Mutating an antibody Fv against a HIT family protein

The target is a HIT family protein from Bacteroidota: MASIFTKIINGEIPSYKIAENDQYIAILDAFPLVEGHVLVIPKQEVDKIFDLDKETYSGLMDFAYDIAKAIEKAIPCLRVGVAVVGLEVPHVHVHLVPLNSMDDINFKNPKLQLDSTQMYVIAEKIKSSL

The starting binder is an antibody Fv with VH and VL chains: VH: EVQLVESGGGLVKPGGSLRLSCAASGYDFGFYPMHWVRQAPGKGLEWIGYIDIEYDAAHYNEKFKTRFTISVDKAKNSAYLQMNSLRAEDTAVYYCTRQAYDIPALAYWGQGTLVTVSS VL: DIQMTQSPSSLSASVGDRVTITCRASEDISNNLAWYQQKPGKVPKLLIYDASNLQTGVPSRFSGTGSGTDYTLTISSLQPEDVATYFCQQNRYYPTTFGQGTKLEIK

Predicted starting complex, target first:
């Protein structure tokens, strides 16, 4: 069964896309910890980030770097935090989280409640800063 | 096809306990938070809480926090609602429900399971 | 907690009528409002999300409007199968809360 991220990449499930190329995609997290929480995802469906070959891994992190710089410009924050967890979805995704305190990257926090208009505006702000 | 099936409802005395189950199928169980909502007979809907399955973090309507516990068994694709110290006002149909991916609203509902708290 | 107040509590209307149901939040919920339909003996069904967006498979005679604290569900031409109780829900703040419901009947 294809992962949720493969379904998004294939257009089966809509998302708030930030950027995309032949190998990678960046989308807003649908269950965000904070405003501007982004997922950077390789189109290749691999479970563990360190099972990616080094070329794909390096390209993923280079892509994430550009997205993080755009987030930093678009979203008020002290810095962008980076995390990889992925115990429940067997498809590599890199979390980019705007931080104003250490608690902002606490994955046990309740998810931020945003409607589709707010999500669209956030995505457009980040895109405009690429 | 997304399916949610509640079970475990029944008659229980005041002060008793009951565990409800929600069997989920047709989607990536660990990715979507699972909500519990109840509806007293002839009344409106009341949100109990949700569990973030990926991070094993439950969040509650404060009204229920001391008496109700939400948990999951990832191997069985099932969520649970443990209800303790039950009262007559807890009599309701209990639903498990989840949102669609990018829609902040409860798009998928189980059939519900009736809990009756009575002497 | 955000209180959601629906009006009216019940109404009767004729087939073909335009029906409106209102929902007022006790504070600004920034369009994070859903409408649900619950037919007799059935489970709730999502109709509208984000105040105005129609869920897939919902007939186009249903529409939602509003902003801030005041929201409206409209059925442009009532059909017999629209007999149900309708609920609004705010999902801006925890705990997410529902209106008490509006029971719609056919005259």
């Amino acid at each position: 069964m294809a992962s949720i991220f493969t379904k998004i990449i294939n257009g089966e499930i809509p998302s708030y896309k930030i950027a995309e190329n032949d190998q990678y995609i960046a989308i807003l997290d649908a269950f965000p910890l904070v405003e501007g929480h982004v997922l950077v995802i390789p189109k290749q469906e691999v479970d563990k980030i360190f099972d990616l070959d080094k070329e794909t891994y390096s390209g993923l992190m280079d892509f994430a770097y550009d997205i993080a710089k755009a987030i930093e410009k678009a979203i008020p924050c002290l810095r962008v935090g980076v995390a990889v967890v992925g115990l429940e979805v067997p498809h590599v995704h890199v979390h980019l989280v705007p931080l104003n305190s250490m608690d902002d990257i606490n994955f046990k926090n309740p998810k931020l409640q945003l409607d589709s208009t707010q999500m669209y505006v956030i995505a457009e702000k980040i895109k405009s800063s690429l | 096809e997304v399916q949610l099936v509640e079970s475990g409802g029944g008659l229980v005395k005041p002060g008793g306990s009951l565990r409800l189950s929600c069997a989920a199928s047709g989607y990536d169980f660990g990715f979507y938070p699972m909500h519990w909502v109840r509806q007293a007979p002839g009344k409106g809907l009341e949100w109990i809480g949700y569990i973030d399955i990926e991070y094993d973090a439950a969040h509650y309507n404060e009204k229920f926090k001391t008496r109700f516990t939400i948990s999951v068994d990832k191997a069985k694709n099932s969520a649970y609602l443990q209800m303790n110290s039950l009262r007559a006002e807890d009599t309701a149909v209990y639903y498990c429900t989840r949102q669609a991916y990018d829609i902040p609203a409860l798009a998928y509902w189980g059939q519900g399971t009736l809990v009756t708290v009575s002497s | 907690d955000i209180q959601m107040t629906q009006s009216p509590s019940s109404l009767s209307a004729s087939v073909g009528d335009r029906v409106t149901i209102t929902c007022r939040a006790s504070e600004d919920i920034s369009n994070n409002l859903a409408w649900y339909q619950q037919k007799p003996g059935k489970v709730p069904k999502l109709l509208i999300y984000d105040a105005s967006n129609l869920q897939t498979g919902v007939p186009s005679r249903f529409s939602g409007t509003g902003s801030g604290t005041d929201y409206t569900l409209t059925i442009s031409s009532l059909q017999p199968e629209d007999v149900a109780t309708y609920f609004c829900q705010q999902n801006r703040y925890y705990p997410t809360t529902f209106g008490q419901g509006t029971k719609l009947e056919i005259k």

The site spans a hydrophobic patch around target Ile4, Ile8, Ile13, Ala30 and Phe31, a loop carrying Glu88 and Val89, and a mostly polar stretch from Phe107 to Gln118. VH covers the patch and the loop, and shares the stretch with VL. Numbering runs sequentially along each chain, and binder residues are labelled VH or VL.

Binding was never measured, and every structure and outcome here is a computed prediction. Each candidate is built on the best design so far, the incumbent, and compared with it.

The first candidate carries VH P104N and VL S30I. VH Pro104, in CDR-H3, grazes target Leu114 and Asp115, while VL Ser30 grazes Asp115. With these mutations predicted affinity rises, and the candidate becomes the incumbent. VH Asn104 packs against target Gln113 and hydrogen bonds to it, as VL Asn91 loses a bond there. VL Ile30 makes only light contact, and VL Asn32 gains a bond to the Asp115 backbone. An amide plausibly suits this polar stretch, though either mutation could be responsible.

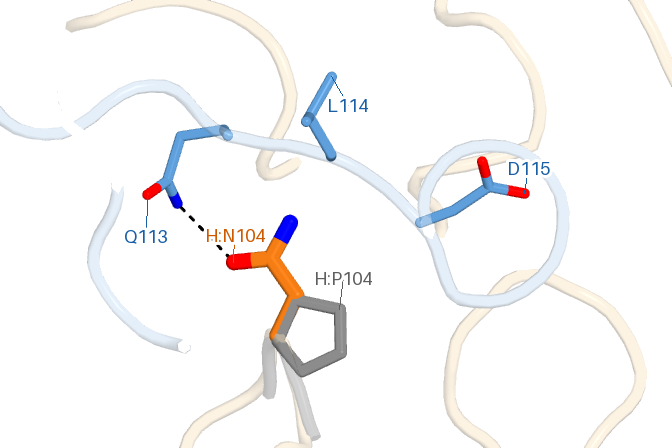
VH P104N beside target Gln113, Leu114 and Asp115, with the old side chain gray, the new one orange and the target blue. These views use one predicted model apiece and draw its polar contacts as dashes; the text follows the consensus of the predictions, so the two can differ.

Next come VH Y32H and VL N91L. VH Tyr32, in CDR-H1, rests on target Ile4 and Phe31, and VL Asn91 bonds through its backbone to Gln113. Following these mutations, the binder is expected to bind less tightly. VL Leu91 keeps the backbone bond, but VH His32 hardly reaches either partner. The smaller, more polar ring may cover the patch poorly.

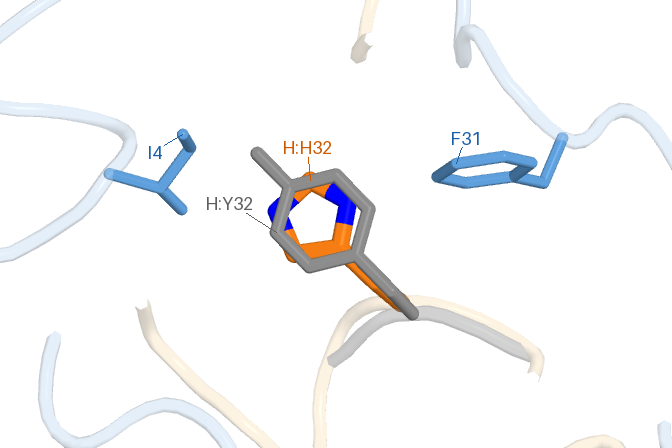
VH Y32H beside target Ile4 and Phe31.

VH Y32H returns alongside VH Y55L, VH Y101F and VL Y94A. VH Tyr32 meets target Ile4 and Phe31, VH Tyr55 meets Phe107, and VH Tyr101 lies across Ile4, Ile8, Ile13 and Ala30. VL Tyr94 packs on Pro110 and Gln113, bonding to Gln113 and the Lys111 backbone. This variant's affinity probably sinks far below the incumbent's. No reliable pose emerges, so the effects of the four tyrosine replacements cannot be separated.

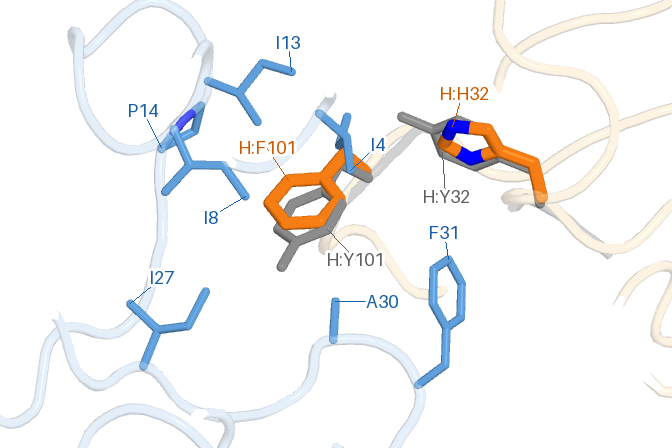
VH Y101F and Y32H, overlaid on the incumbent's pose, near target Ile4, Ile8, Ile13, Ala30 and Phe31.

Another candidate pairs VH Y101F with VH N104S, changing the tyrosine on the hydrophobic patch and the asparagine bonded to target Gln113. The modelled complex shows severely impaired binding. VH Phe101 retains Ile8, Ile13 and Ala30 but loses Ile4, and VH Ser104 makes no lasting contact. The missing hydroxyl may alter how the ring sits, and serine may be too short to reach Gln113.

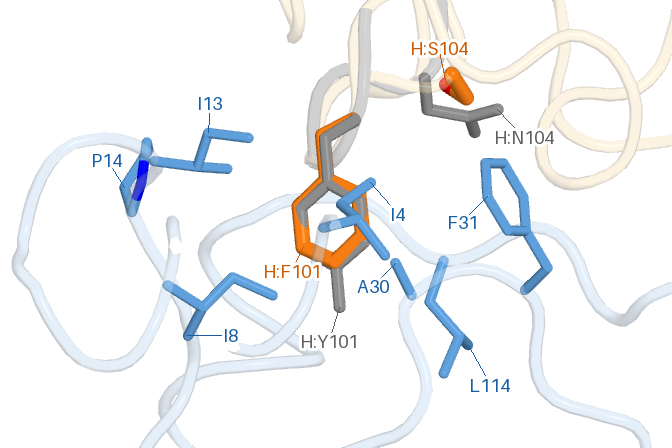
VH Y101F and N104S with target Ile4, Ile8, Ile13, Ala30 and Leu114.

Four neighbors in CDR-H1 now change together: VH G30A, F31Y, Y32W and P33F. VH Gly30 brushes target Glu88, VH Phe31 packs on Ile4, Phe31 and Val89, VH Tyr32 on Ile4 and Phe31, and VH Pro33 on Phe31. Should the binder carry all four, its predicted affinity will fall sharply. Yet contacts remain plentiful: VH Ala30 meets target Glu88, VH Tyr31 trades target Phe31 for Phe5, VH Trp32 keeps both partners, and VH Phe33 adds Lys111. The contacts do not explain the loss, though extra bulk and the removal of glycine and proline could distort the loop.

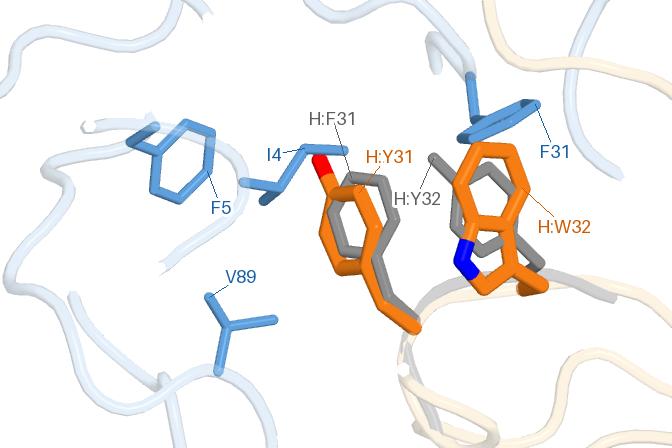
VH F31Y and Y32W among target Ile4, Phe5, Phe31 and Val89.

VH Y32L and VH A57S alter the tyrosine on target Ile4 and Phe31 and a CDR-H2 alanine that packs on Lys108. Through this pair, computed affinity falls. VH Ser57 adds a bond to the Lys108 backbone, while VH Leu32 keeps target Phe31 and lets go of Ile4. Leucine may be a poor substitute for a flat ring here, and the extra hydrogen bond does not rescue the pair.

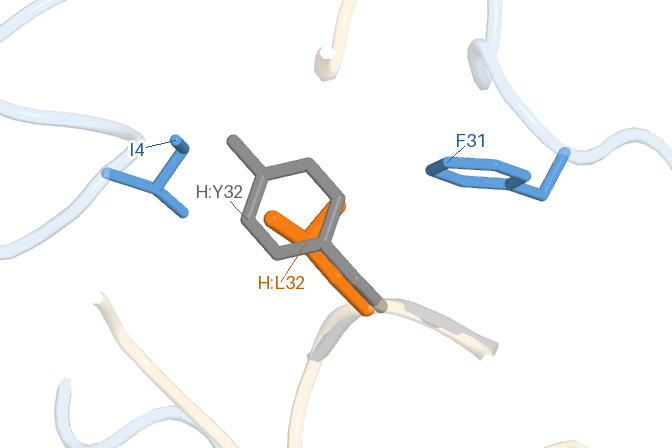
VH Y32L beside target Ile4 and Phe31.

The next pair is VH F31L and VH A57I. VH Phe31 sits against target Ile4, Phe31 and Val89, and VH Ala57 against Lys108. Following these mutations, the binder is predicted to bind far less tightly. Its placement is too uncertain to read contacts from. Both substitutions stay hydrophobic, so shape may be the problem, perhaps a branched isoleucine crowding Lys108.

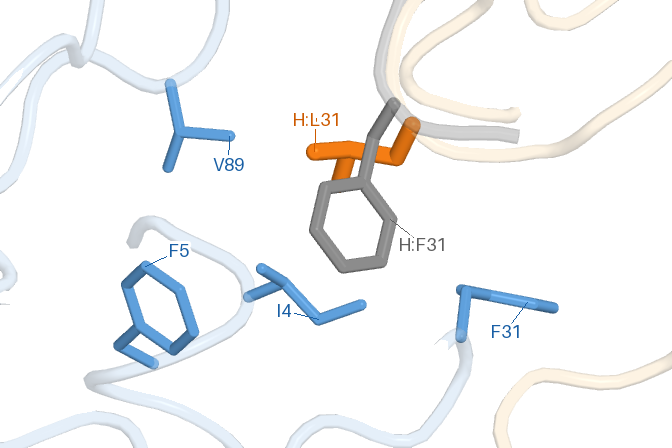
VH F31L with target Ile4, Phe5, Phe31 and Val89.

VH Q99L is then combined with VH Y101F. VH Gln99 only skims target Phe31, whereas VH Tyr101 spans Ile4, Ile8, Ile13 and Ala30. The variant's affinity probably drops well below the incumbent's, and the model finds no dependable pose. Every candidate with Y101F has now fared badly, which casts suspicion on losing the hydroxyl, although that mutation is never tested alone.

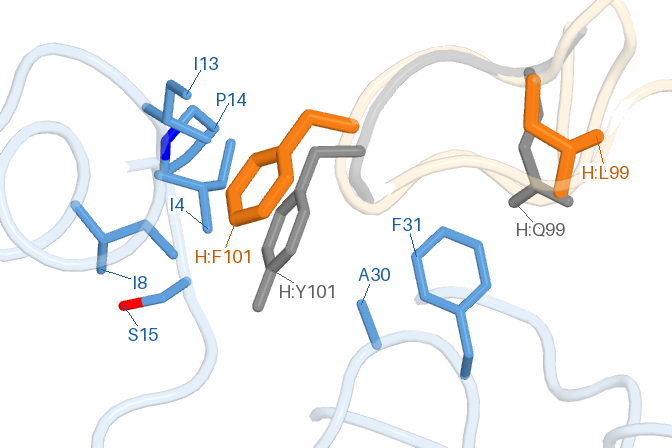
VH Y101F and Q99L, overlaid on the incumbent's pose, near target Ile4, Ile8, Ile13, Ala30 and Phe31.

VH D102G and VH A105G put two glycines into CDR-H3. VH Asp102 lightly touches target Pro14 and Tyr16, and VH Ala105 has no consistent partner. The complex shows improved predicted binding, making this the new incumbent. The glycines themselves touch little, with VH Gly102 just brushing Ala30. Nearby, VH Asn104 shifts its bond from Gln113 to the Leu114 backbone and VL Asn32 gains one to the Gln113 backbone, while VL Asp50 and VL Arg92 each lose one. Removing a charge beside the hydrophobic patch may help, as may letting the loop settle differently.

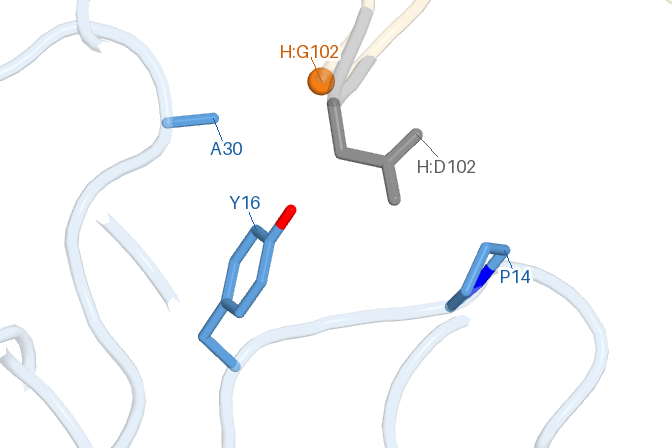
VH D102G near target Pro14, Tyr16 and Ala30.

On the other chain come VL N32R and VL N91Y. VL Asn32 bonds to the backbone of target Gln113 and Asp115 and packs on Asp115, while VL Asn91 grazes Gln113. Should the binder carry both, its affinity is expected to fall. VL Tyr91 packs on Gln113, but VL Arg32 merely rests on Leu114, without either bond or a salt bridge to Asp115. A short amide seems better matched to this exposed backbone than a long charged side chain.

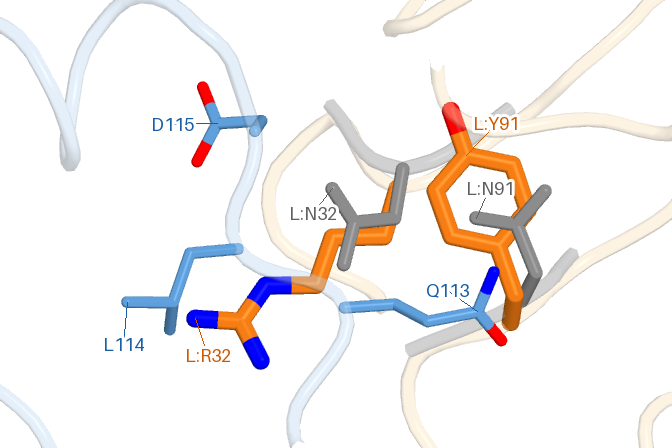
VL N32R and N91Y along target Gln113, Leu114 and Asp115.

The next candidate combines VH D28K, F31Q and Y32F with VL I30P. VH Asp28 has no stable contact by now, VH Phe31 packs on target Ile4, Phe31 and Val89, VH Tyr32 on Phe31, and VL Ile30 brushes Asp115 and Gln118. With these mutations predicted affinity rises, and all four pass into the incumbent. VH Gln31 packs on Glu88 and Val89 and bonds to the Glu88 backbone. The other three touch little or nothing, while VH Tyr50 and VH Tyr55 gain packing on Pro110 and Lys108. Glutamine offers a backbone bond that phenylalanine's ring cannot, a plausible but unisolated source of the gain. Close packing at VH 32 also appears dispensable in this setting.

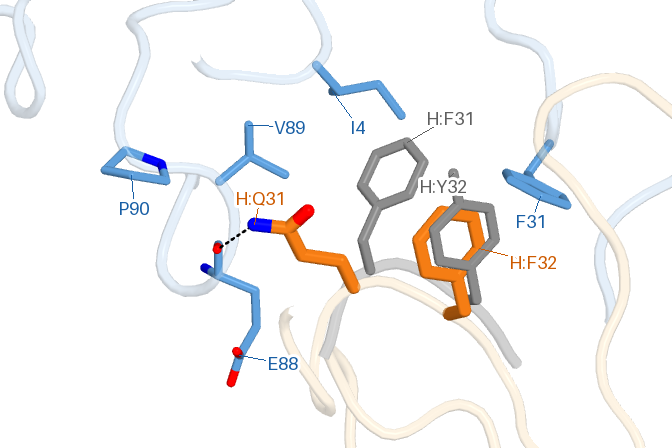
VH F31Q and Y32F with target Ile4, Phe31, Glu88 and Val89.

VH G30V and VL D50Q follow. VH Gly30 skims target Glu88, and VL Asp50 packs on Asp115 and bonds to the Ser116 backbone. So modified, the binder is predicted to bind much less tightly. VL Gln50 packs on both residues and bonds to the Ser116 side chain instead. VH Val30 presses on Glu88, and VH Gln31 loses its hold there. Valine may displace its neighbor, and removing the acid near Asp115 is not enough to compensate.

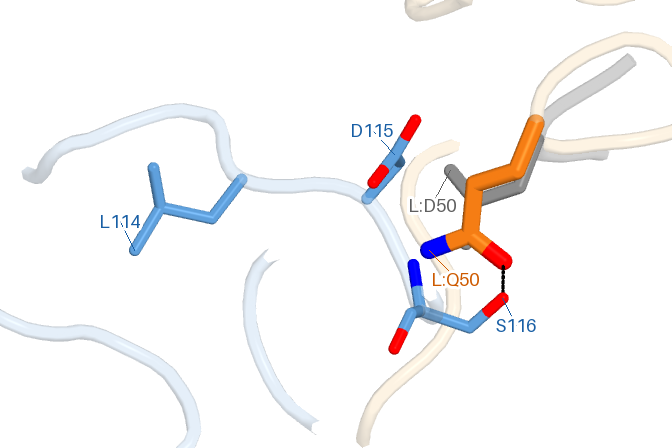
VL D50Q beside target Leu114, Asp115 and Ser116.

VH G30Y and VH Y101V change the same glycine by target Glu88 and the tyrosine now covering Ile4, Ile8, Ile13, Ala30 and Phe31. This variant's affinity probably lands far below the incumbent's. VH Tyr30 takes over the Glu88 and Val89 contacts from VH Gln31, and VH Val101 reaches only Ile13. Valine is likely too small for the patch, and a side chain at VH 30 again seems to compete with the glutamine.

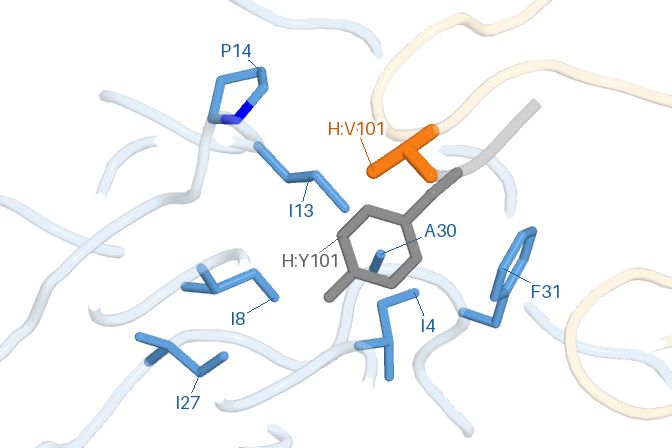
VH Y101V facing target Ile4, Ile8, Ile13, Ala30 and Phe31.

VH N104P and VH G105A restore two starting residues. VH Asn104 packs on target Gln113 and bonds to the Leu114 backbone, and VH Gly105 grazes Gln113. The modelled complex shows essentially unchanged binding, so the incumbent stays. VH Pro104 keeps the packing without the bond, VH Ala105 has no regular contact, and VH Gln99 loses its bond to Gln113. VL Asn31 and VL Asn32 gain contacts with Asp115, which may offset those losses. Neither VH Asn104 nor VH Gly105 looks essential here.

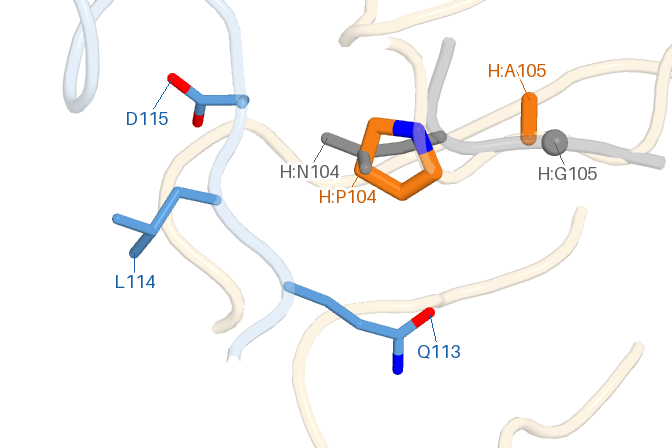
VH N104P and G105A near target Gln113, Leu114 and Asp115.

In CDR-H2, VH Y55K and VH D56Y replace a tyrosine lying on target Phe107 and Lys108 and an aspartate just touching Lys108. Should the binder carry this pair, its computed affinity will fall steeply. No trustworthy pose results. Losing the ring and an acid while adding positive charge near target Lys108 and Lys111 is a plausible cause.

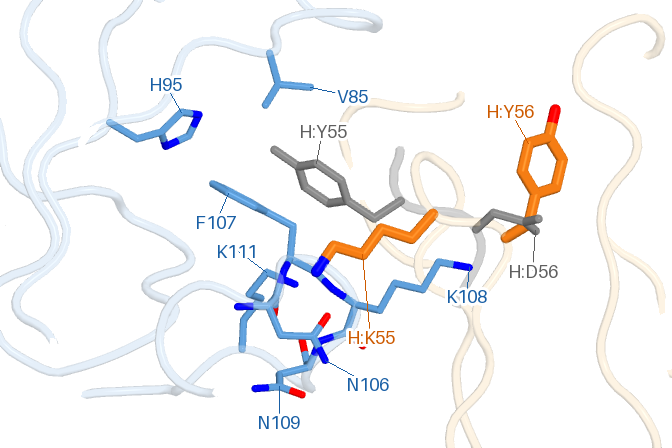
VH Y55K and D56Y, overlaid on the incumbent's pose, near target Phe107, Lys108 and Lys111.

VH Q99N and VL N32Q shorten one amide and lengthen another. VH Gln99 bonds to the side chain of target Gln113, and VL Asn32 to its backbone. Through these mutations, predicted affinity falls a long way. VH Asn99 gives up Gln113 and packs on target Phe31, while VL Gln32 gains contacts from Gln113 to Asp115. The VH Tyr50 packing on Pro110 and a VL Arg92 bond to Gln118 disappear. Side-chain length may set how the stretch lies across both chains, though the contacts hardly explain so large a drop.

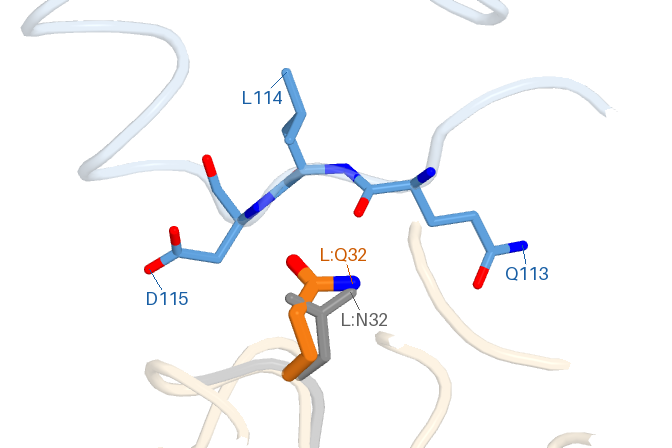
VL N32Q along target Gln113, Leu114 and Asp115.

The best design is therefore the incumbent established by the candidate containing VH F31Q. Relative to the start it carries VH D28K, F31Q, Y32F, D102G, P104N and A105G, plus VL S30P. It is predicted to bind far better than the start, with a confidently modelled interface.

Its sequence is: VH: EVQLVESGGGLVKPGGSLRLSCAASGYKFGQFPMHWVRQAPGKGLEWIGYIDIEYDAAHYNEKFKTRFTISVDKAKNSAYLQMNSLRAEDTAVYYCTRQAYGINGLAYWGQGTLVTVSS VL: DIQMTQSPSSLSASVGDRVTITCRASEDIPNNLAWYQQKPGKVPKLLIYDASNLQTGVPSRFSGTGSGTDYTLTISSLQPEDVATYFCQQNRYYPTTFGQGTKLEIK

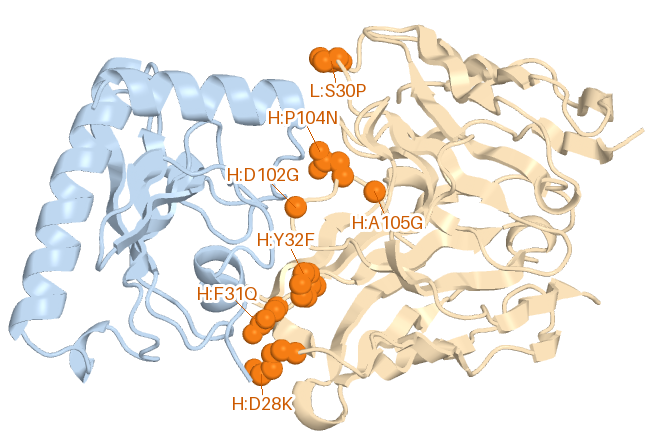
The final complex, with the target pale blue, the binder pale orange and side chains that differ from the start as orange spheres.

The predictions favor a broad aromatic ring on the target's Ile4, Ile8, Ile13, Ala30 and Phe31 patch, specifically tyrosine at VH 101, with glycine beside it at VH 102. At Glu88 and Val89 they favor glutamine at VH 31 next to glycine at VH 30, with VH Lys74 supplying a salt bridge. Along Phe107 to Lys111, the best design uses tyrosines at VH 50, VH 55 and VL 94, VH His59 on the Lys108 backbone, a small residue at VH 57, and VH Asp52 paired with Lys111. From Gln113 to Gln118, it relies on polar side chains of suitable length, notably VH Gln99, VL Asn32, VL Asp50, VL Asn53 and VL Arg92.

Because mutations always came in groups, the warnings are inferences too. The predictions argue against replacing VH Tyr101, adding a side chain at VH 30, bulking up CDR-H1, lengthening VL 32, or swapping the CDR-H2 ring for a positive charge near the target's lysines. Extra contacts alone are a poor guide, since several candidates gain them and still lose predicted affinity.